Researcher: Which surface does this nanobody cover on TusD, the sulfurtransferase complex subunit from an uncultured Pseudoteredinibacter species?

The target sequence is: MNYLINVTAPPSSQTSLSALRFCQALLKKGHNISRVFFYGDGVYNANSLLSPPTDENNMEQLWRDFGGNEQVELVVCIAAAVRRGLLNEEEAKRYNKPASNIQAPFIVSGLGQMIEGAVLADRSLTFS

The starting nanobody is: QVQLVESGGGLVQAGGSLRLSCAASGRLSDLDLVGWFRQAPGKEREFVAVVSWKGDDTDYAHSVKGRFTISRDNAKNTVYLQMNSLKPEDTAVYYCAVLKPGAFDQYKLYWGQGTQVTVSS

Predicted structure:
Amino acid sequence: MNYLINVTAPPSSQTSLSALRFCQALLKKGHNISRVFFYGDGVYNANSLLSPPTDENNMEQLWRDFGGNEQVELVVCIAAAVRRGLLNEEEAKRYNKPASNIQAPFIVSGLGQMIEGAVLADRSLTFS
Amino acid sequence: QVQLVESGGGLVQAGGSLRLSCAASGRLSDLDLVGWFRQAPGKEREFVAVVSWKGDDTDYAHSVKGRFTISRDNAKNTVYLQMNSLKPEDTAVYYCAVLKPGAFDQYKLYWGQGTQVTVSS
Repeated sequence: MNYLINVTAPPSSQTSLSALRFCQALLKKGHNISRVFFYGDGVYNANSLLSPPTDENNMEQLWRDFGGNEQVELVVCIAAAVRRGLLNEEEAKRYNKPASNIQAPFIVSGLGQMIEGAVLADRSLTFS
Repeated sequence: QVQLVESGGGLVQAGGSLRLSCAASGRLSDLDLVGWFRQAPGKEREFVAVVSWKGDDTDYAHSVKGRFTISRDNAKNTVYLQMNSLKPEDTAVYYCAVLKPGAFDQYKLYWGQGTQVTVSS
């Protein structure tokens, strides 16, 4: 089956880790994930500046490693991200900001990608 | 749990305007997405426009940017698509859709029945 995974849970929520573990289990079972879409407060999972204590999970690092290792597209809703102070290099330049805090393999896109992806997927699941 | 009723389709000359409405029954939440898709004869259904129910985010297909405007009226539980500068290529059945986020496959897209828009040259 081809899955679209939506994450609205922030990195501080155990639900974000549950979403990641679910994605790993899907791939191990031979399913496909077209993309993981981060929306609402879920965009904070893409914050490269997250610096939790060493005995806690860094959800940005875990998602980043997952996307890179499994070749799964990690898409951040651009409007939700910008509103929350999350910018990649291109958006930081566009808004004249001195720094960026979204890095590869996270990419930014709009709500059209989310709803269109839901139409094309066999299953669409949201973790909140 | 959400029912969608489209209206406002019809025949219009190229360069004209038309306003589609989509009245939703049932509760919509701030993270819900409401949008429009269209399907021309012999083509795949394609994305047109989307708005978050909170009203703070919108997105458009490249082919309609600058000509179409999506909006919503929370009091009427209704989403609108204002279509200006219509072209014969805009001829299609237009479908309203709602995406309700939820945990573990709580929901698929809800679809309306569609409304025909025909743009004559």

Modeller: It covers a hydrophobic helix carrying target L111, M114, I115, A118 and V119, a strand from S124 to F127, and a patch around Y39, A79 and R83. The binder's framework and loops share the helix, CDR3 meets the strand, and CDR2 reaches the patch. Numbering is sequential along each chain, without an antibody scheme. All structures and binding effects here are computed, not measured.

Researcher: What happens with D105R in CDR3?

Modeller: It is favored by the calculation and becomes the current lead. The aspartate only grazes target S124 and L125, whereas the arginine forms a backbone hydrogen bond with T126 and rests against F127. Binder Q106 also gains target L125, and binder Y107 gains target N6, although binder D57 loses its salt bridge to target R83. The loop probably sits better along the strand.

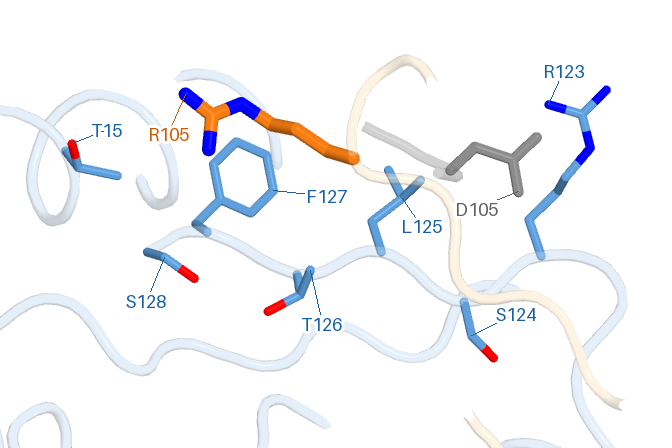
D105R beside target T126 and F127, with the old side chain gray, the new one orange and target residues blue. Dashes in these pictures mark polar contacts in a single prediction; the description keeps to bonds found in a majority of the models.

Researcher: And V50F+R105Y on that background?

Modeller: The calculation strongly disfavors it. In the current lead, CDR2's V50 contacts target L111 and I115, while R105 holds the strand. This candidate has no reliable pose, so its contacts are unknown. Phenylalanine might crowd the helix, but either mutation could be responsible.

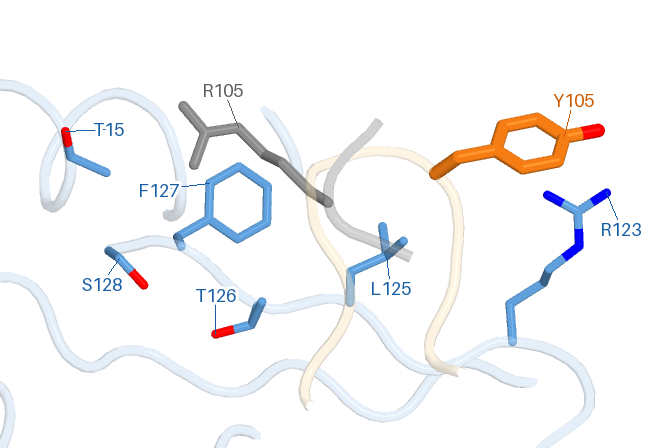
R105Y laid onto the earlier design's pose, near target T126 and F127.

Researcher: What about L31Y+R105G?

Modeller: That pair is strongly disfavored. In CDR1, L31 lies against target T8 and Y39, while tyrosine merely brushes Y39. Binder G105 keeps the backbone bond to target T126 but has no side chain to cover F127. Lost packing at either site could explain the result.

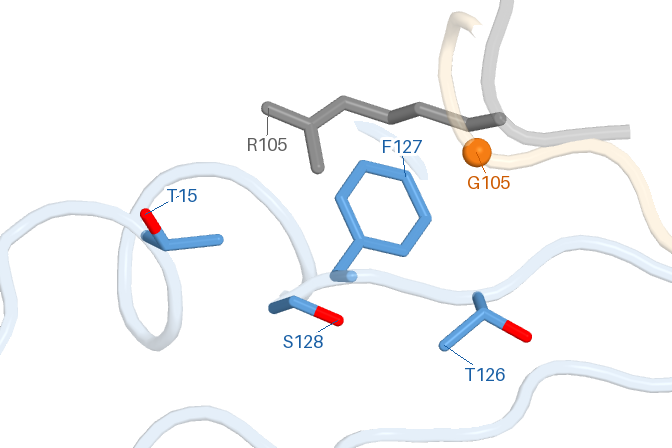
R105G near target T126, F127 and S128.

Researcher: How does F104L+Y107F fare in CDR3?

Modeller: It is disfavored by a wide margin. Binder F104 makes only glancing contact with target L125, and leucine finds no stable partner. Binder F107 retains the backbone bond to target S124 and picks up L4, but loses the hydrogen bond to N6 and packing with M114 and L125. Those losses may matter, though the mutations are not separated.

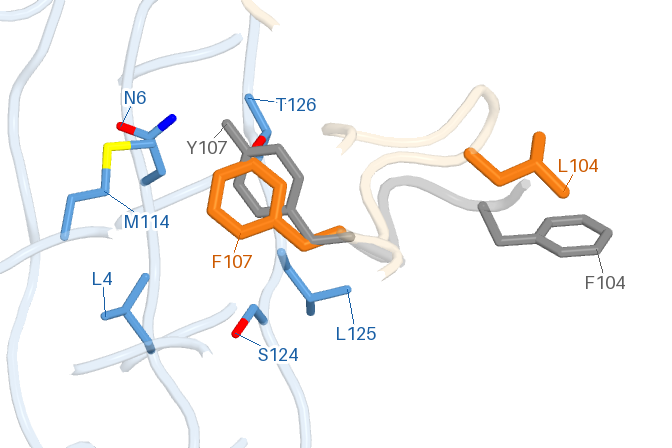
Y107F and F104L with target L4, N6, M114 and S124 to T126.

Researcher: What does L109V do alone?

Modeller: The calculation disfavors it heavily. This CDR3 leucine contacts target V119, and valine touches both A118 and V119. However, binder R105 loses target T126 and F127, and binder Q106 loses target L125, while binder F104 takes up F127. The shorter, beta-branched side chain seems to unsettle the loop beyond its own position.

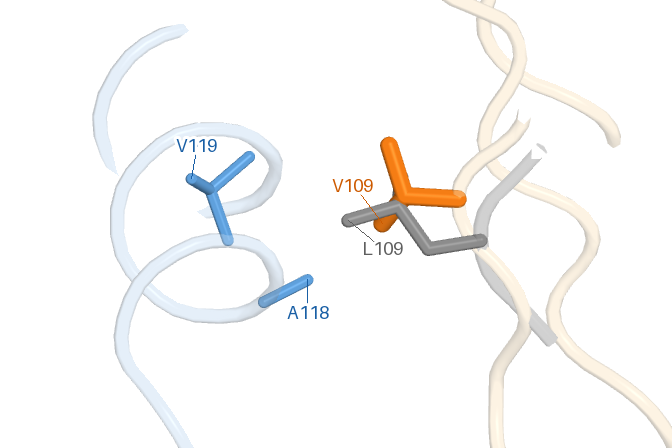
L109V beside target A118 and V119.

Researcher: And L28T+Y107L?

Modeller: This candidate is favored and becomes the current lead. Position 28 in CDR1 has no persistent target contact either way. Binder L107 gives up target N6 and M114 but keeps the S124 backbone bond and packing along S124 to T126. Binder D57 regains its salt bridge to target R83, while binder L31, D57 and L99 lose packing with target Y39, L111 and I115, respectively. These mixed changes do not clearly explain the gain.

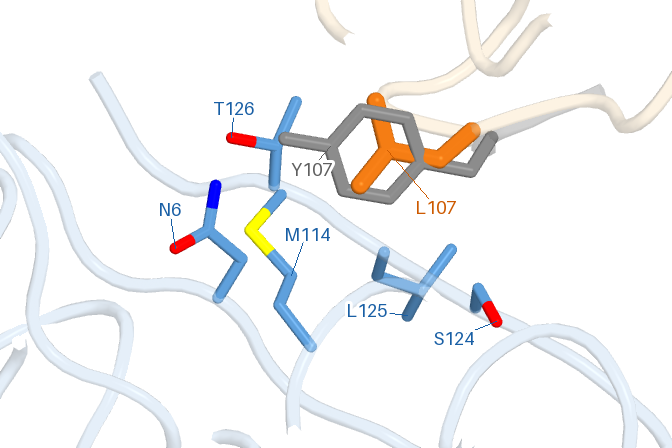
Y107L among target N6, M114 and S124 to T126.

Researcher: What comes of D59Y in CDR2?

Modeller: It is disfavored by the calculation. Both side chains lie against target G110, L111 and G112, but only aspartate hydrogen-bonds to the backbone of L111 and G112. A carboxylate suits the exposed amides at the start of a helix, which is probably what tyrosine sacrifices.

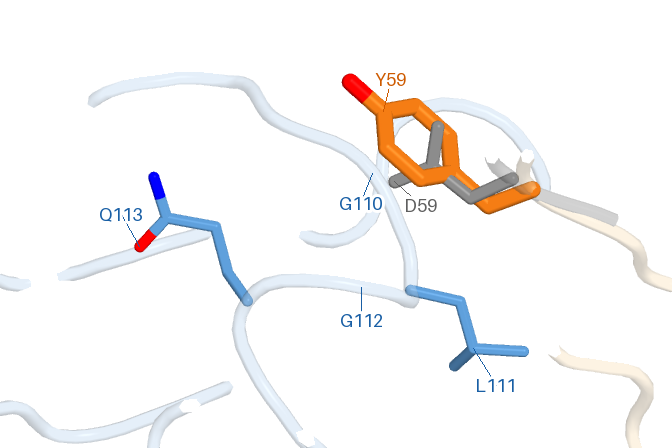
D59Y beside target G110 to Q113.

Researcher: How about D57W+L99W?

Modeller: The calculation strongly disfavors that combination. Binder D57 hydrogen-bonds to target Y39, touches A79 and pairs with R83, while CDR3's L99 meets target A118. With the tryptophans, no dependable pose emerges. Excess bulk is plausible, but there are no new contacts to support that guess.

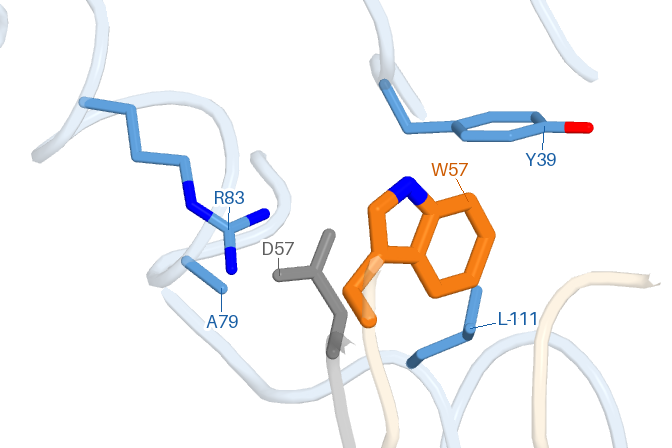
D57W with target Y39, A79, R83 and L111.

Researcher: And P101R+Q106L in CDR3?

Modeller: The calculation is essentially indifferent, so the current lead stays. Binder R101 reaches target T126, where proline has no lasting contact, and binder L106 rests on target L125 just as glutamine does. The added contact brings no evident gain in predicted binding.

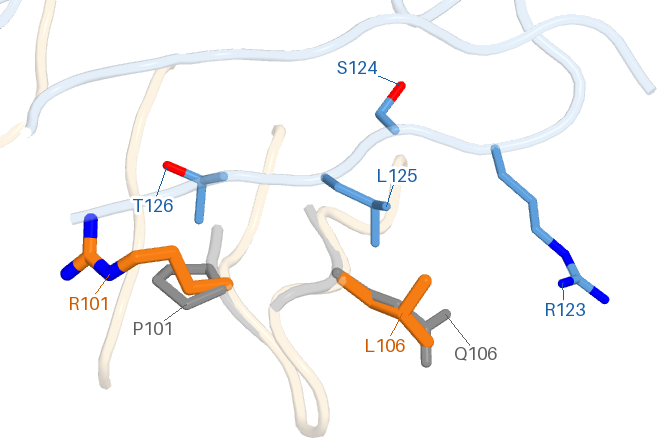
Q106L and P101R near target R123 to T126.

Researcher: What about G102D+Q106L?

Modeller: This one is strongly disfavored. Binder position 102 makes no steady contact before or after. Binder L106 adds target R123 and binder L109 adds target I115, but binder R105 loses target T126 and F127, and binder L107 loses target L125. Since Q106L is tolerated alongside P101R, suspicion falls on G102D. Glycine may permit a loop shape that aspartate resists.

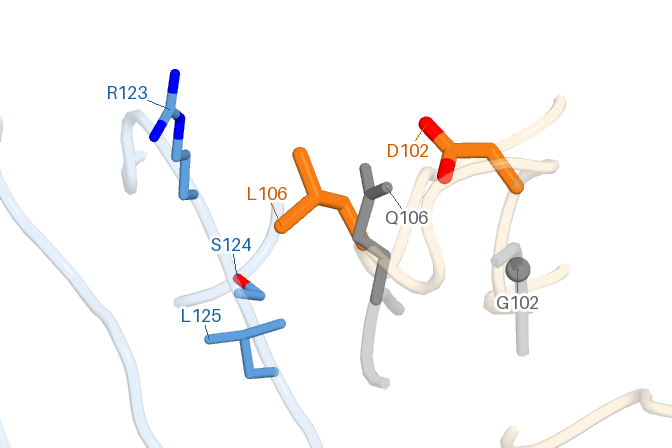
Q106L and G102D near target R123, S124 and L125.

Researcher: How does D32L+G55D compare?

Modeller: The calculation favors it, making it the current lead. In CDR1, D32 only skims target Y39 and M114, while leucine settles against the nonpolar M114. In CDR2, G55 has no stable contact, whereas aspartate hydrogen-bonds to target Y39, as binder S52 now does too. Binder Q106 loses target L125. Both new side chains appear to suit their partners, so neither gets sole credit.

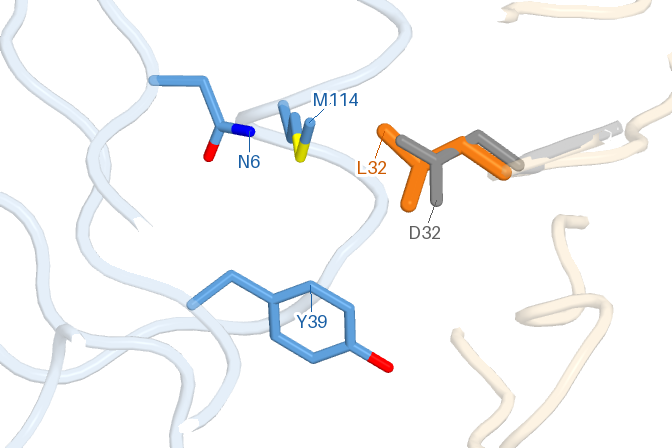
D32L among target N6, Y39 and M114.

Researcher: And V50Y+L99M?

Modeller: It is heavily disfavored. Binder Y50 keeps valine's contact with target I115 but loses L111, and binder M99 trades leucine's contact with target A118 for I115. Binder L32 also leaves target M114, and binder S52 and D55 lose their bonds to target Y39. Both candidates with an aromatic at position 50 fare badly, suggesting limited room, though each carries another mutation.

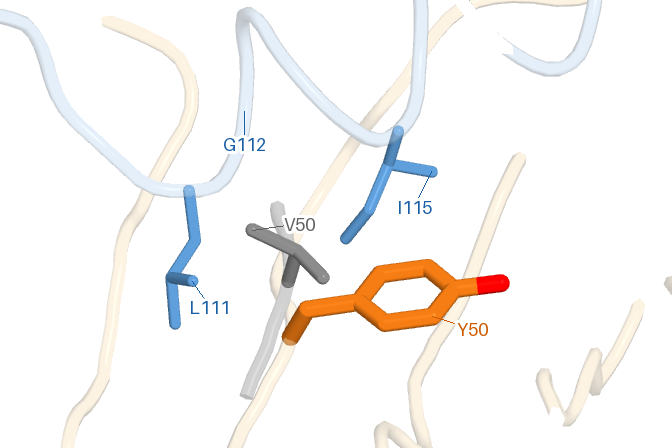
V50Y beside target L111, G112 and I115.

Researcher: What happens with D57S+L107Y?

Modeller: The calculation disfavors this by a large margin. Binder S57 scarcely reaches target Y39, A79 and R83, which aspartate engages, and binder L32 loses target M114. The restored Y107 reaches target N6 and M114 and hydrogen-bonds to T126. Binder D55 takes up a salt bridge with target R83, and binder Q106 regains target L125. These gains apparently cannot offset the losses.

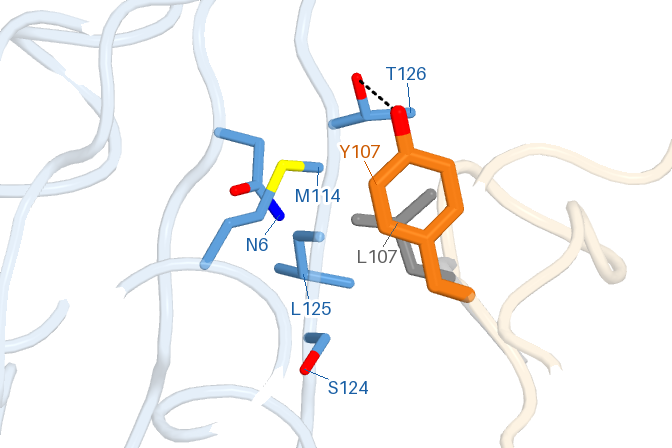
L107Y with target N6, M114 and S124 to T126.

Researcher: What about D57Y+L109M?

Modeller: It comes out about level, leaving the current lead in place. Binder Y57 replaces aspartate's hydrogen bond and salt bridge with packing across target Y39, A79, A80 and R83. Binder M109 keeps target V119 and adds A118, and binder L32 gains target Y39. Broader packing may substitute for the polar bonds, so the charge at 57 seems dispensable here.

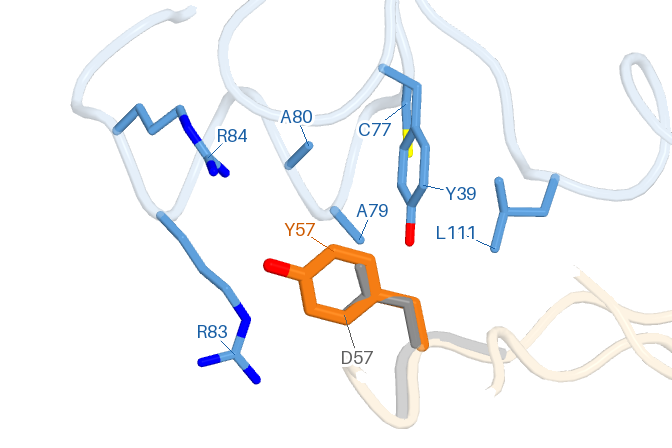
D57Y among target Y39, A79, A80 and R83.

Researcher: And D57G+L107D?

Modeller: That candidate is disfavored. Glycine leaves only faint contact with target A79, R83 and L111, losing aspartate's polar bonds. Binder D107 keeps the backbone bond to target S124 and adds hydrogen bonds to N6, S124 and T126. Binder L32 trades target M114 for Y39 and T126, and at target Y39, binder S52 gains packing while D55 loses its bond. The new bonds may not repay stripping position 57 and desolvating a charge at 107.

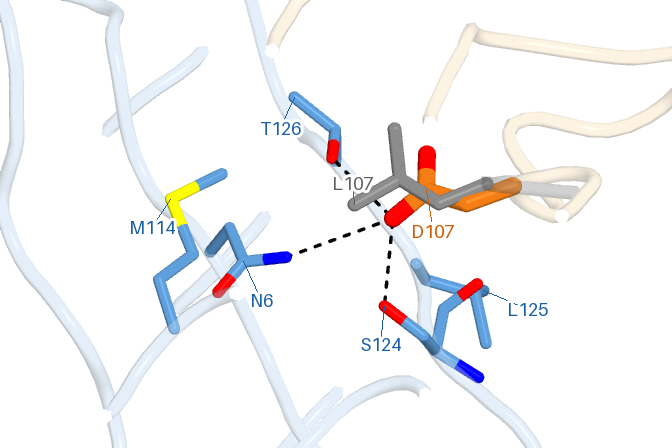
L107D near target N6, M114 and S124 to T126.

Researcher: Which design stands best overall?

Modeller: The one carrying L28T+D32L+G55D+D105R+Y107L, which the calculation strongly favors over the start, with a confidently predicted interface.

Its sequence is: QVQLVESGGGLVQAGGSLRLSCAASGRTSDLLLVGWFRQAPGKEREFVAVVSWKDDDTDYAHSVKGRFTISRDNAKNTVYLQMNSLKPEDTAVYYCAVLKPGAFRQLKLYWGQGTQVTVSS

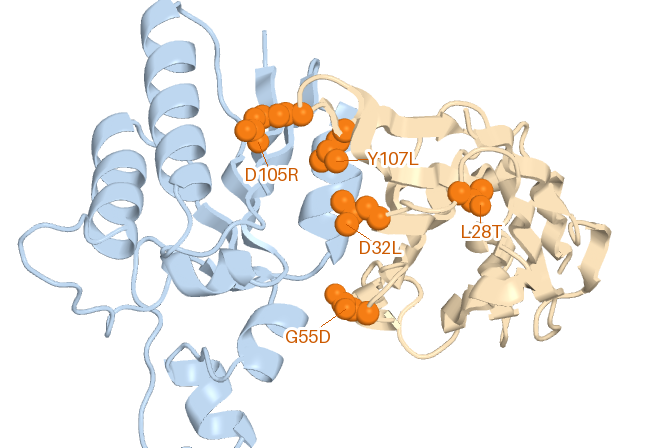
The whole final complex, with the target pale blue, the binder pale orange and side chains that differ from the start as orange spheres.

Researcher: What does this target want from a binder?

Modeller: The predictions favor nonpolar cover over the target helix, supplied by binder L32, L33, F37, F47, V50, L99, L109 and W111. Beside it they favor polar partners: binder D59 at the start of the helix, and binder S52, D55 and D57 around target Y39. Position 57 seems to need a side chain that engages the patch around target R83, by charge or by packing. Along the strand, they favor backbone bonds from binder R105 and L107 to target T126 and S124, backed by side-chain packing.

They argue against tyrosine at binder position 59 and valine at 109. Less certainly, because those mutations come in pairs, they discourage aromatics at 50, very small residues at 57, and replacing L99, G102 or R105. A new contact is no assurance of better predicted binding, especially when CDR3 loses its hold on the strand.